Interviewer: The binder covers a largely hydrophobic surface on the hydrogenase assembly protein HupF from Betaproteobacteria, formed mainly by its N-terminus and a helix rich in leucine and alanine.

The target sequence is: MCLSIPMQIVELEGEGDFAWVERGEGEHFRRERVNMMLLGPQPVGTWILASLGLAKEVVEEDERRLIEDALAALAESLDGDYDPARHFADLNRH

The starting minibinder, 65 residues long, is: SEEELEEEFIEALRAWDAGEPDGEQRLVRVQRRMSAEQIRRALQKRFPEFPDDLVDILVDIFAAN

Predicted complex (target, then binder):
């Protein structure tokens, strides 16, 4: 299974067999329930990579930031959400 | 064809990014039929402005290895 997305554990269920995880802020906020069977229980605050409701591995802060920066760039390009008013100070013409 | 599969990948990415129902499952179905090189090629064609380092990270996110 591919497509591994960083999510932060915010709450554990029971003995940690499942966890609630979150990513994003504001209107882009997402919260999911994930199965922890592959990892075992992890403390609240841990960042993990999740795919299709399954936690796959713990992700370190440097790797998490790289993944999140890449996904943000992708989202901006996909949505066509280039705002000339916000980017007038950016004079890189392409 | 490879070109059709690459186009399907980009459409699945768009659906996933927009939060469409089953977008994640659609992405997983398409990427399983693609090599990492095909995913890289699709990304480079669609996003020619992306530097190689960014494409490398995206391939790691989306490729089945």
């Amino acid at each position: 299974m591919c497509l591994s997305i960083p999510m932060q554990i915010v709450e554990l269920e029971g003995e940690g067999d499942f966890a609630w995880v979150e990513r994003g802020e504001g209107e882009h906020f997402r919260r999911e329930r994930v199965n922890m069977m592959l990892l075992g229980p992890q403390p609240v605050g841990t960042w993990i990579l999740a795919s299709l409701g399954l936690a796959k591995e713990v992700v370190e802060e440097d790797e998490r930031r790289l993944i999140e920066d890449a996904l943000a760039a992708l989202a901006e390009s996909l949505d066509g959400d280039y705002d000339p008013a916000r980017h007038f100070a950016d004079l890189n013409r392409h | 064809s490879e070109e059709e599969l690459e186009e399907e990948f980009i459409e699945a990415l768009r659906a996933w990014d927009a939060g469409e129902p089953d977008g994640e499952q659609r992405l997983v179905r398409v990427q399983r039929r693609m090599s990492a090189e095909q995913i890289r090629r699709a990304l480079q064609k669609r996003f020619p402005e992306f530097p190689d380092d960014l494409v490398d990270i995206l391939v790691d996110i989306f490729a089945a290895n």

How do they fit together?

Designer: The structures are models, and every effect on binding is predicted by evaluating their interfaces, not measured. Binder Trp16 rests against target Leu3, Ile5 and Leu71, while binder Phe47, Phe50 and the fourth helix lie along the target helix. Each trial changes the best binder so far, the baseline.

Interviewer: What happens with glutamate in place of Asp17 and methionine in place of Phe62?

Designer: Asp17, in the first helix, touches target Ala75 and Leu78 near the like-charged Asp79. Phe62, in the fourth, meets target Leu3 and Leu74. The pair is predicted to be tolerated, and the baseline stays. Glutamate keeps the packing without the close charge, while methionine makes only faint contact, so a gain and a loss may cancel.

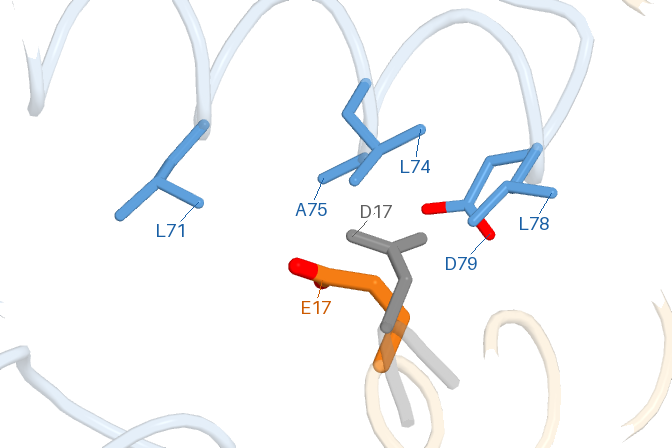
Glutamate (orange) in place of Asp17 (gray), with target residues including Ala75, Leu78 and Asp79 in blue. These views use one predicted model apiece and draw its polar contacts as dashes; the description keeps to bonds found in a majority of the models.

Interviewer: And valine in place of Glu49, with asparagine in place of Phe62?

Designer: Glu49, in a loop, grazes target Ser77, and Phe62 bridges the same leucines as before. This design is predicted to bind worse. Valine reaches target Tyr82, but asparagine loses Leu74 and hardly meets Leu3. A polar amide probably suits those leucines poorly, though either change could be responsible.

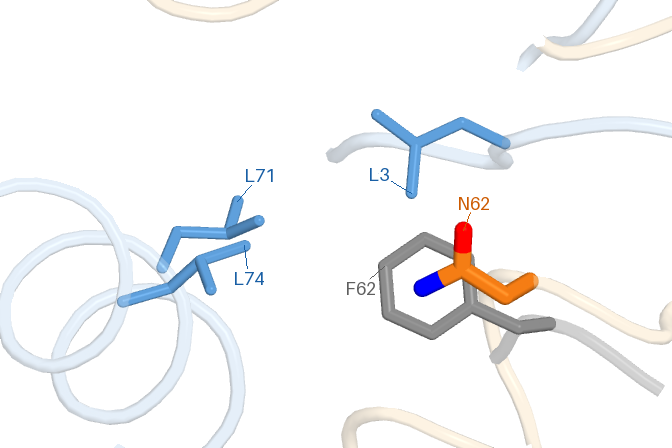
Asparagine in place of Phe62, near target Leu3, Leu71 and Leu74.

Interviewer: What about tyrosine in place of Val28 and valine in place of Phe62?

Designer: Val28, in the second helix, touches target Met1 and Leu52. Predicted binding is about the same, so neither change is kept. Tyrosine adds target Cys2, while valine only brushes the N-terminus. Position 62 seems able to manage with a smaller hydrophobic residue.

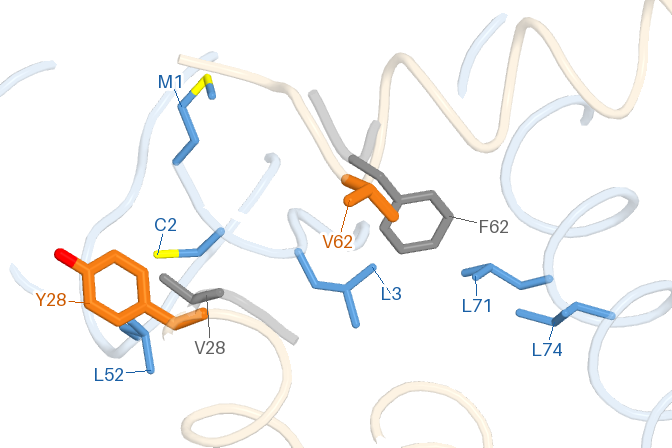
Tyrosine in place of Val28 and valine in place of Phe62, with target Met1, Cys2, Leu3 and Leu52.

Interviewer: How about aspartate in place of Gly19 and valine in place of Ile61?

Designer: Loop residue Gly19 skims target Arg30, and Ile61, in the fourth helix, lies against target Ile67 and Leu71. The pair is predicted to be advantageous and becomes the baseline. Aspartate touches target His28, although it sits near the acidic Glu27. Valine's backbone hydrogen-bonds to that of target Ser4, perhaps because a shorter side chain lets the chains approach. The credit cannot be divided.

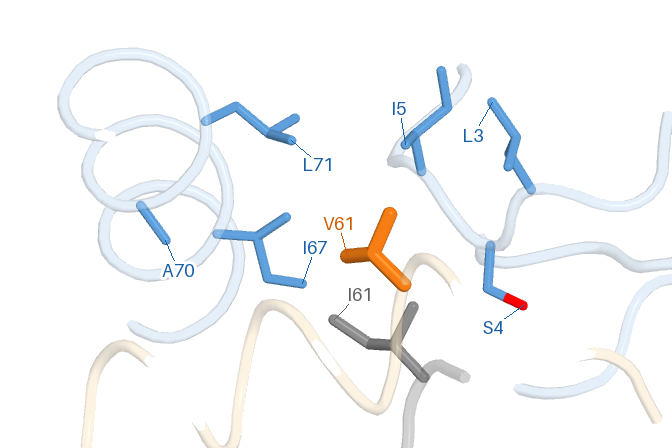
Valine in place of Ile61, with target Ser4, Ile67 and Leu71.

Interviewer: What comes of leucine in place of Gln31 and alanine in place of Leu54?

Designer: Gln31, in the second helix, now only grazes target Cys2 and Leu3. Leu54, in the fourth, contacts target Ala70 and Phe88. The variant is predicted to bind more tightly, and both changes carry forward. Leucine makes little contact, but alanine retains Phe88, which binder Pro51 now reaches too, and binder Phe50 gains target Ala73. Removing bulk may let that loop settle closer.

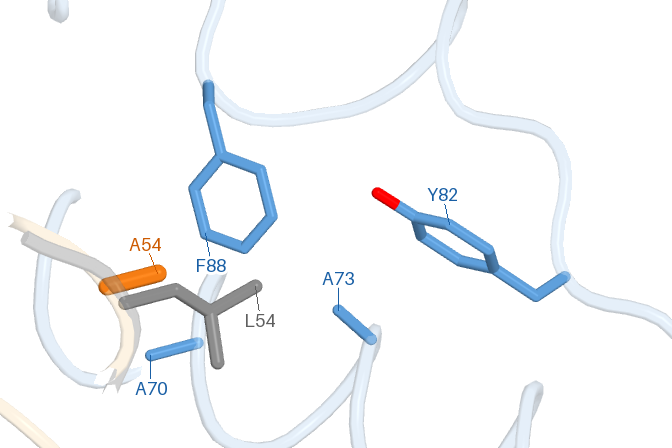
Alanine in place of Leu54, near target Ala70, Ala73 and Phe88.

Interviewer: And tyrosine in place of Ile57, with phenylalanine in place of Asn65?

Designer: Ile57, in the fourth helix, sits against target Leu66, Ile67 and Ala70, while the terminal Asn65 has no stable partner. These changes are predicted to weaken binding. Phenylalanine finds target Cys2 and Leu52, but tyrosine loses Ala70. Its flat ring may fit the helix less well than branched isoleucine.

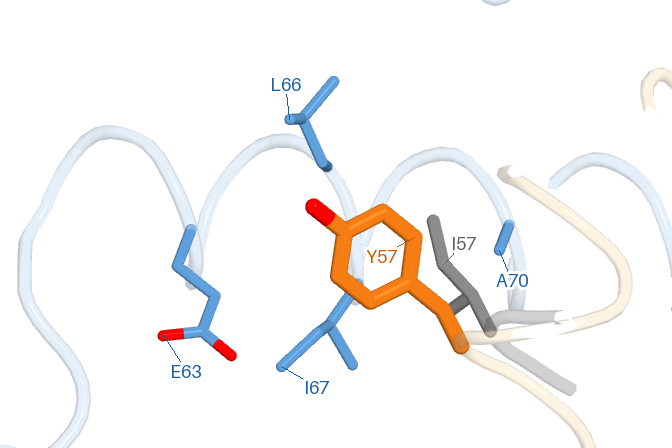
Tyrosine in place of Ile57, beside target Leu66, Ile67 and Ala70.

Interviewer: What about aspartate in place of Leu31 and tryptophan in place of Phe47?

Designer: Leu31 brushes target Leu3, and loop residue Phe47 covers target Leu74, Ser77 and Leu78. The pair is predicted to be damaging. Tryptophan keeps those partners and aspartate grazes target Met1, but the binder shifts, separating its Leu13 from target Leu74 and its Trp16 from target Leu3. Either the larger ring or a charge beside the hydrophobic N-terminal residues could cause that.

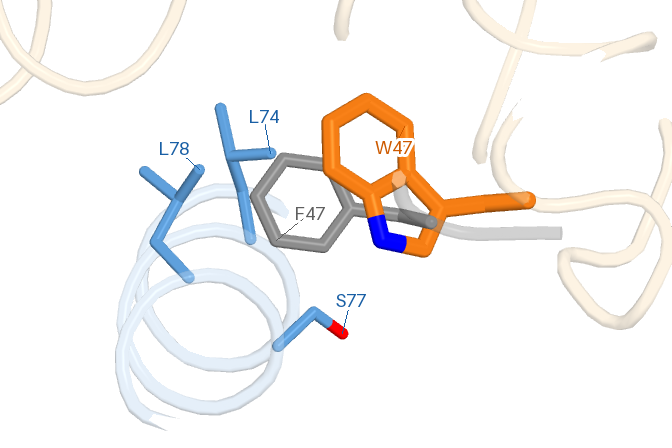
Tryptophan in place of Phe47, with target Leu74, Ser77 and Leu78.

Interviewer: How does glutamine in place of Asp19 fare, with phenylalanine in place of Leu31?

Designer: Asp19 touches target His28, and Leu31 has only its light contact with target Leu3. The design is predicted to bind more weakly. Yet glutamine hydrogen-bonds to His28 and phenylalanine settles against Leu3, so the contacts don't explain the result.

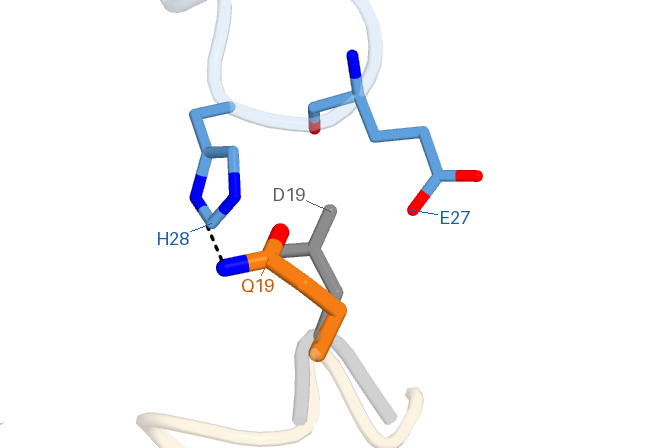
Glutamine in place of Asp19, near target Glu27 and His28.

Interviewer: And glycine in place of Asp19, with lysine in place of Ala64?

Designer: Asp19 lies by target Glu27 and His28, and Ala64, in the tail, skims target Ser4, Ser51 and Lys56. Predicted binding is essentially unchanged, and the baseline holds. Glycine makes little contact, while lysine forms a salt bridge with target Glu57. Either Asp19 matters little here, or the bridge may compensate for it.

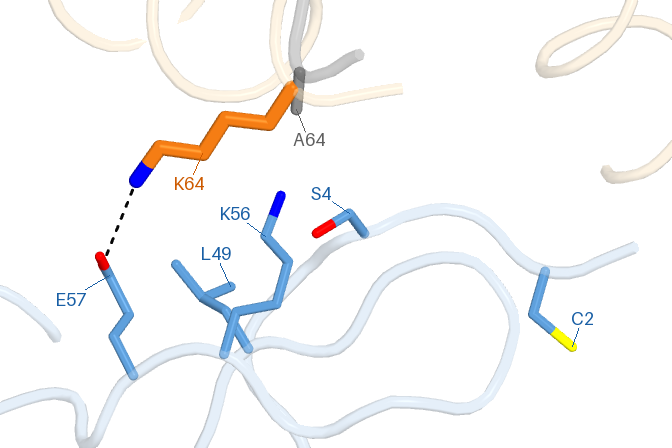
Lysine in place of Ala64, with target Ser4, Lys56 and Glu57.

Interviewer: What of phenylalanine in place of Asp17 and tyrosine in place of Phe47?

Designer: Both old residues touch the target helix, Asp17 at Ala75 and Leu78, and Phe47 at Leu74, Ser77 and Leu78. The changes are predicted to be tolerated, but aren't kept. Phenylalanine adds target Leu71 and Leu74, while tyrosine loses Leu78 and binder Glu49 loses a hydrogen bond to Ser77. The extra packing may merely offset those losses.

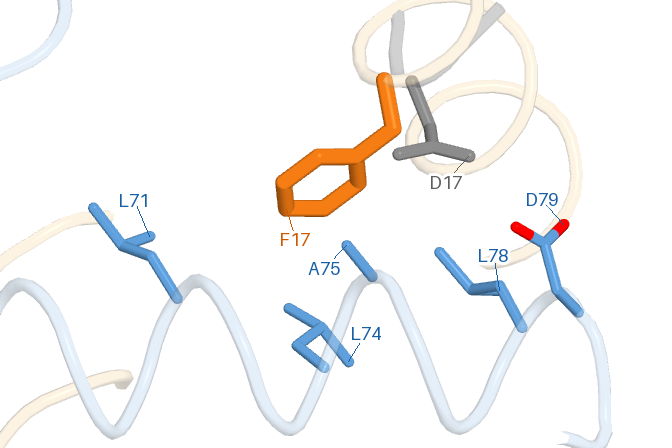
Phenylalanine in place of Asp17, beside target Leu71, Leu74, Ala75 and Leu78.

Interviewer: What happens with serine in place of Phe47 and aspartate in place of Phe50?

Designer: The two rings share target Leu74 and Ser77, and Phe50 also reaches target Ala73 and Tyr82. This variant is predicted to bind far worse. It cannot be placed reliably on the target, so its contacts are unknown. Small polar residues probably remove a hydrophobic anchor.

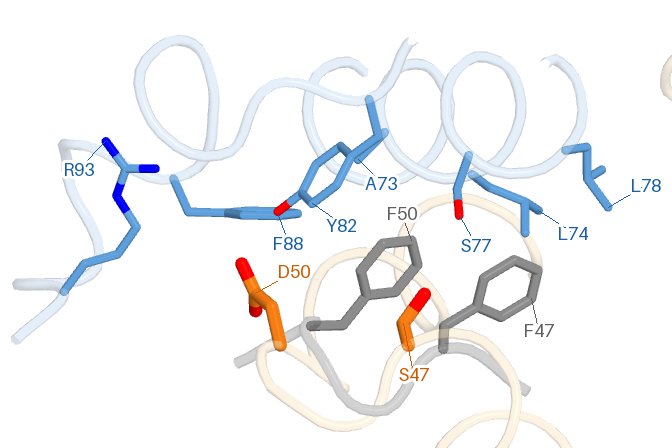
Serine in place of Phe47 and aspartate in place of Phe50, overlaid on the baseline's pose near target Leu74, Ser77 and Tyr82.

Interviewer: And phenylalanine in place of Val28, with tyrosine in place of Arg32?

Designer: Neither second-helix residue has a lasting target contact in this baseline. The predicted effect is neutral, and neither change stays. Both rings just graze target Met1, probably too lightly to matter.

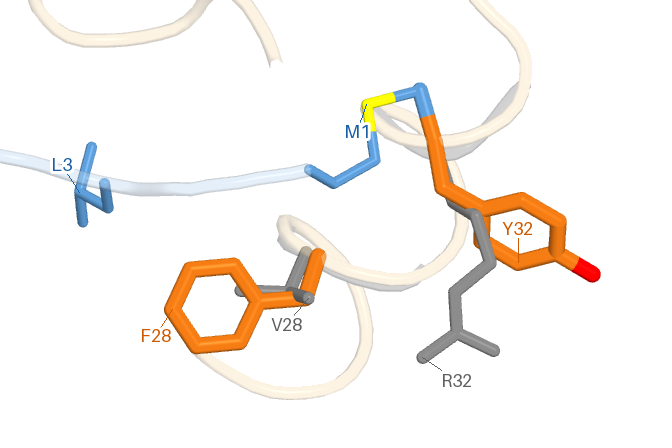
Phenylalanine in place of Val28 and tyrosine in place of Arg32, near target Met1 and Leu3.

Interviewer: How about leucine in place of Phe47 and methionine in place of Ile57?

Designer: Phe47 covers target Leu74, Ser77 and Leu78, and Ile57 covers target Leu66, Ile67 and Ala70. The pair is predicted to weaken binding greatly. Leucine retains only Leu74, and methionine loses Ala70, as tyrosine does there. Both replacements are hydrophobic, so shape appears to matter too, at one position or both.

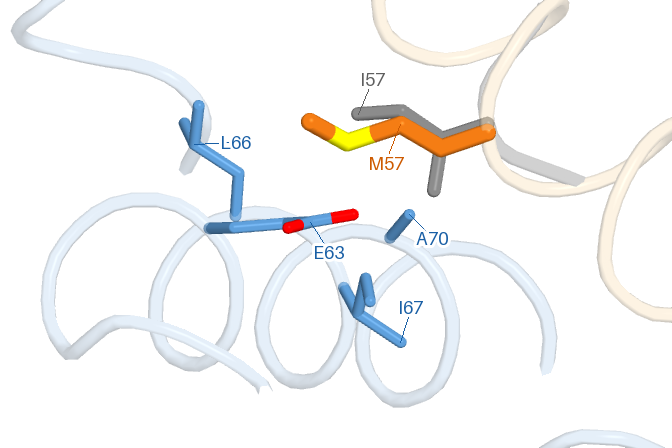
Methionine in place of Ile57, with target Leu66, Ile67 and Ala70.

Interviewer: What about threonine in place of Glu24 and leucine in place of Val28?

Designer: Glu24, in the second helix, forms a salt bridge with target Arg30, while Val28 lacks a steady partner. The design is predicted to bind about as well, leaving the baseline in place. Leucine reaches target Leu3. Threonine gives up the bridge, but binder Asp19 takes it over, which may balance the loss.

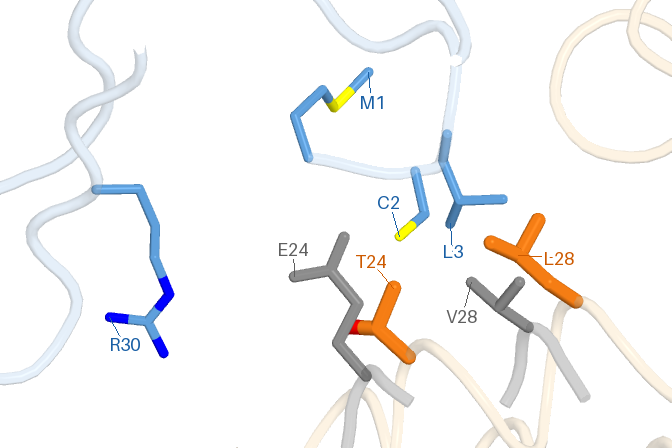
Threonine in place of Glu24 and leucine in place of Val28, near target Leu3 and Arg30.

Interviewer: And valine in place of Arg46, with histidine in place of Val61?

Designer: Arg46, in the third helix, brushes target Ser77 and Leu78, and Val61 has its backbone bond to target Ser4. This trial is predicted to be severely damaging. The new valine has no stable contact. Histidine hydrogen-bonds to the Ser4 backbone and touches target Ile67, which binder Ile57 loses. The bulky polar ring may crowd that junction, though its effect isn't isolated.

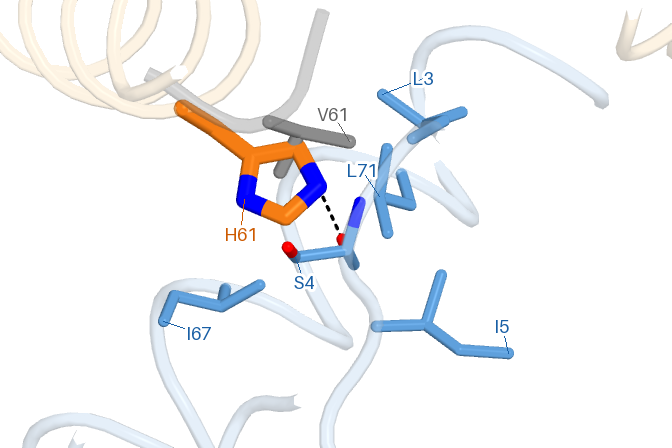
Histidine in place of Val61, with target Leu3, Ser4 and Ile67.

Interviewer: What comes of threonine in place of Glu24 and glutamate in place of Arg32?

Designer: Glu24 pairs with target Arg30, and Arg32 has no regular partner. Together the changes are predicted to strengthen binding, and they enter the baseline. Threonine grazes target Leu3, binder Asp19 leaves target Glu27 to lie against Arg30 in a salt bridge, and binder Trp16 gains target Ile5. Better charge pairing may help, but the earlier threonine trial forms that bridge without a gain. Glu32 may therefore contribute, although it has no steady contact to explain how.

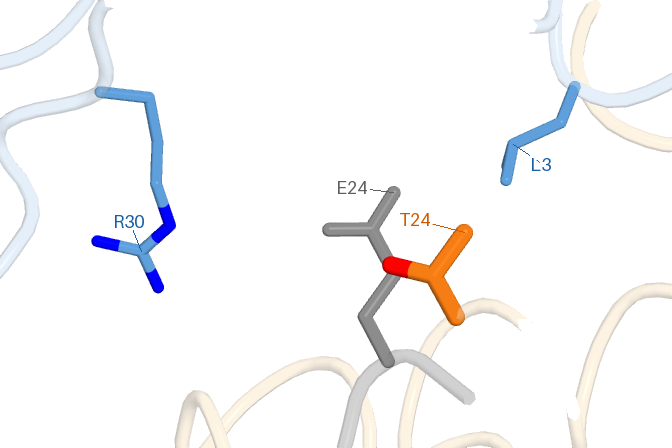
Threonine in place of Glu24, with target Leu3 and Arg30.

Interviewer: How about tyrosine in place of Leu13 and tryptophan in place of Glu49?

Designer: Leu13, in the first helix, touches target Leu74. Glu49 hydrogen-bonds to target Ser77 and leans on Tyr82. Both changes together are predicted to be tolerated, and the baseline stands. The rings keep those partners and tyrosine adds target Leu78, but binder Asp17 loses Ala75 and Leu78. Contact seems simply to be redistributed.

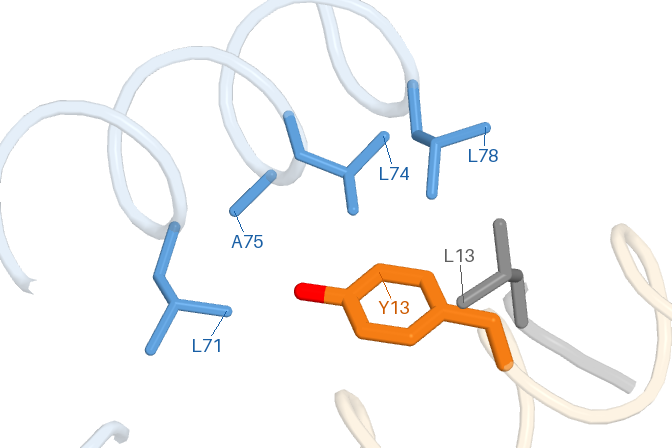
Tyrosine in place of Leu13, near target Leu74, Ala75 and Leu78.

Interviewer: Which design is best overall?

Designer: The one carrying Asp19, Thr24, Leu31, Glu32, Ala54 and Val61. It is predicted to bind far better than the start, and its interface is modelled with confidence.

Its sequence is: SEEELEEEFIEALRAWDADEPDGTQRLVRVLERMSAEQIRRALQKRFPEFPDDAVDILVDVFAAN

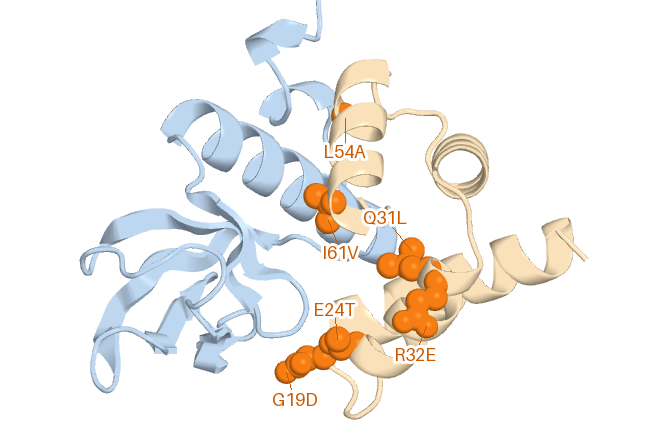
The whole final complex, with the target pale blue, the binder pale orange and the side chains that differ from the start as orange spheres.

Interviewer: So what does this target want from a binder?

Designer: The predictions favor well-fitted hydrophobic cover along the target helix. On the binder, that means phenylalanines at 47 and 50 around target Leu74, with tyrosine tolerated at 47, and isoleucine at 57 reaching target Ala70. Binder Leu13 and Leu58 extend that cover, while Trp16, Leu27 and a hydrophobic residue at 62 meet target Leu3.

They also favor small residues where the chains come close: alanine at 54, and valine at 61, whose backbone bonds to target Leu3 and Ser4. Leucine suits position 31, and aspartate at 19 pairs with target Arg30 when position 24 is threonine.

Because the changes come in pairs, the warnings are inferences. The predictions argue against stripping the rings from 47 and 50, and against tyrosine or methionine at 57, histidine at 61, asparagine at 62, and aspartate or phenylalanine at 31. Extra aromatic rings around the edge bring no predicted gain in these trials, even when they add contacts.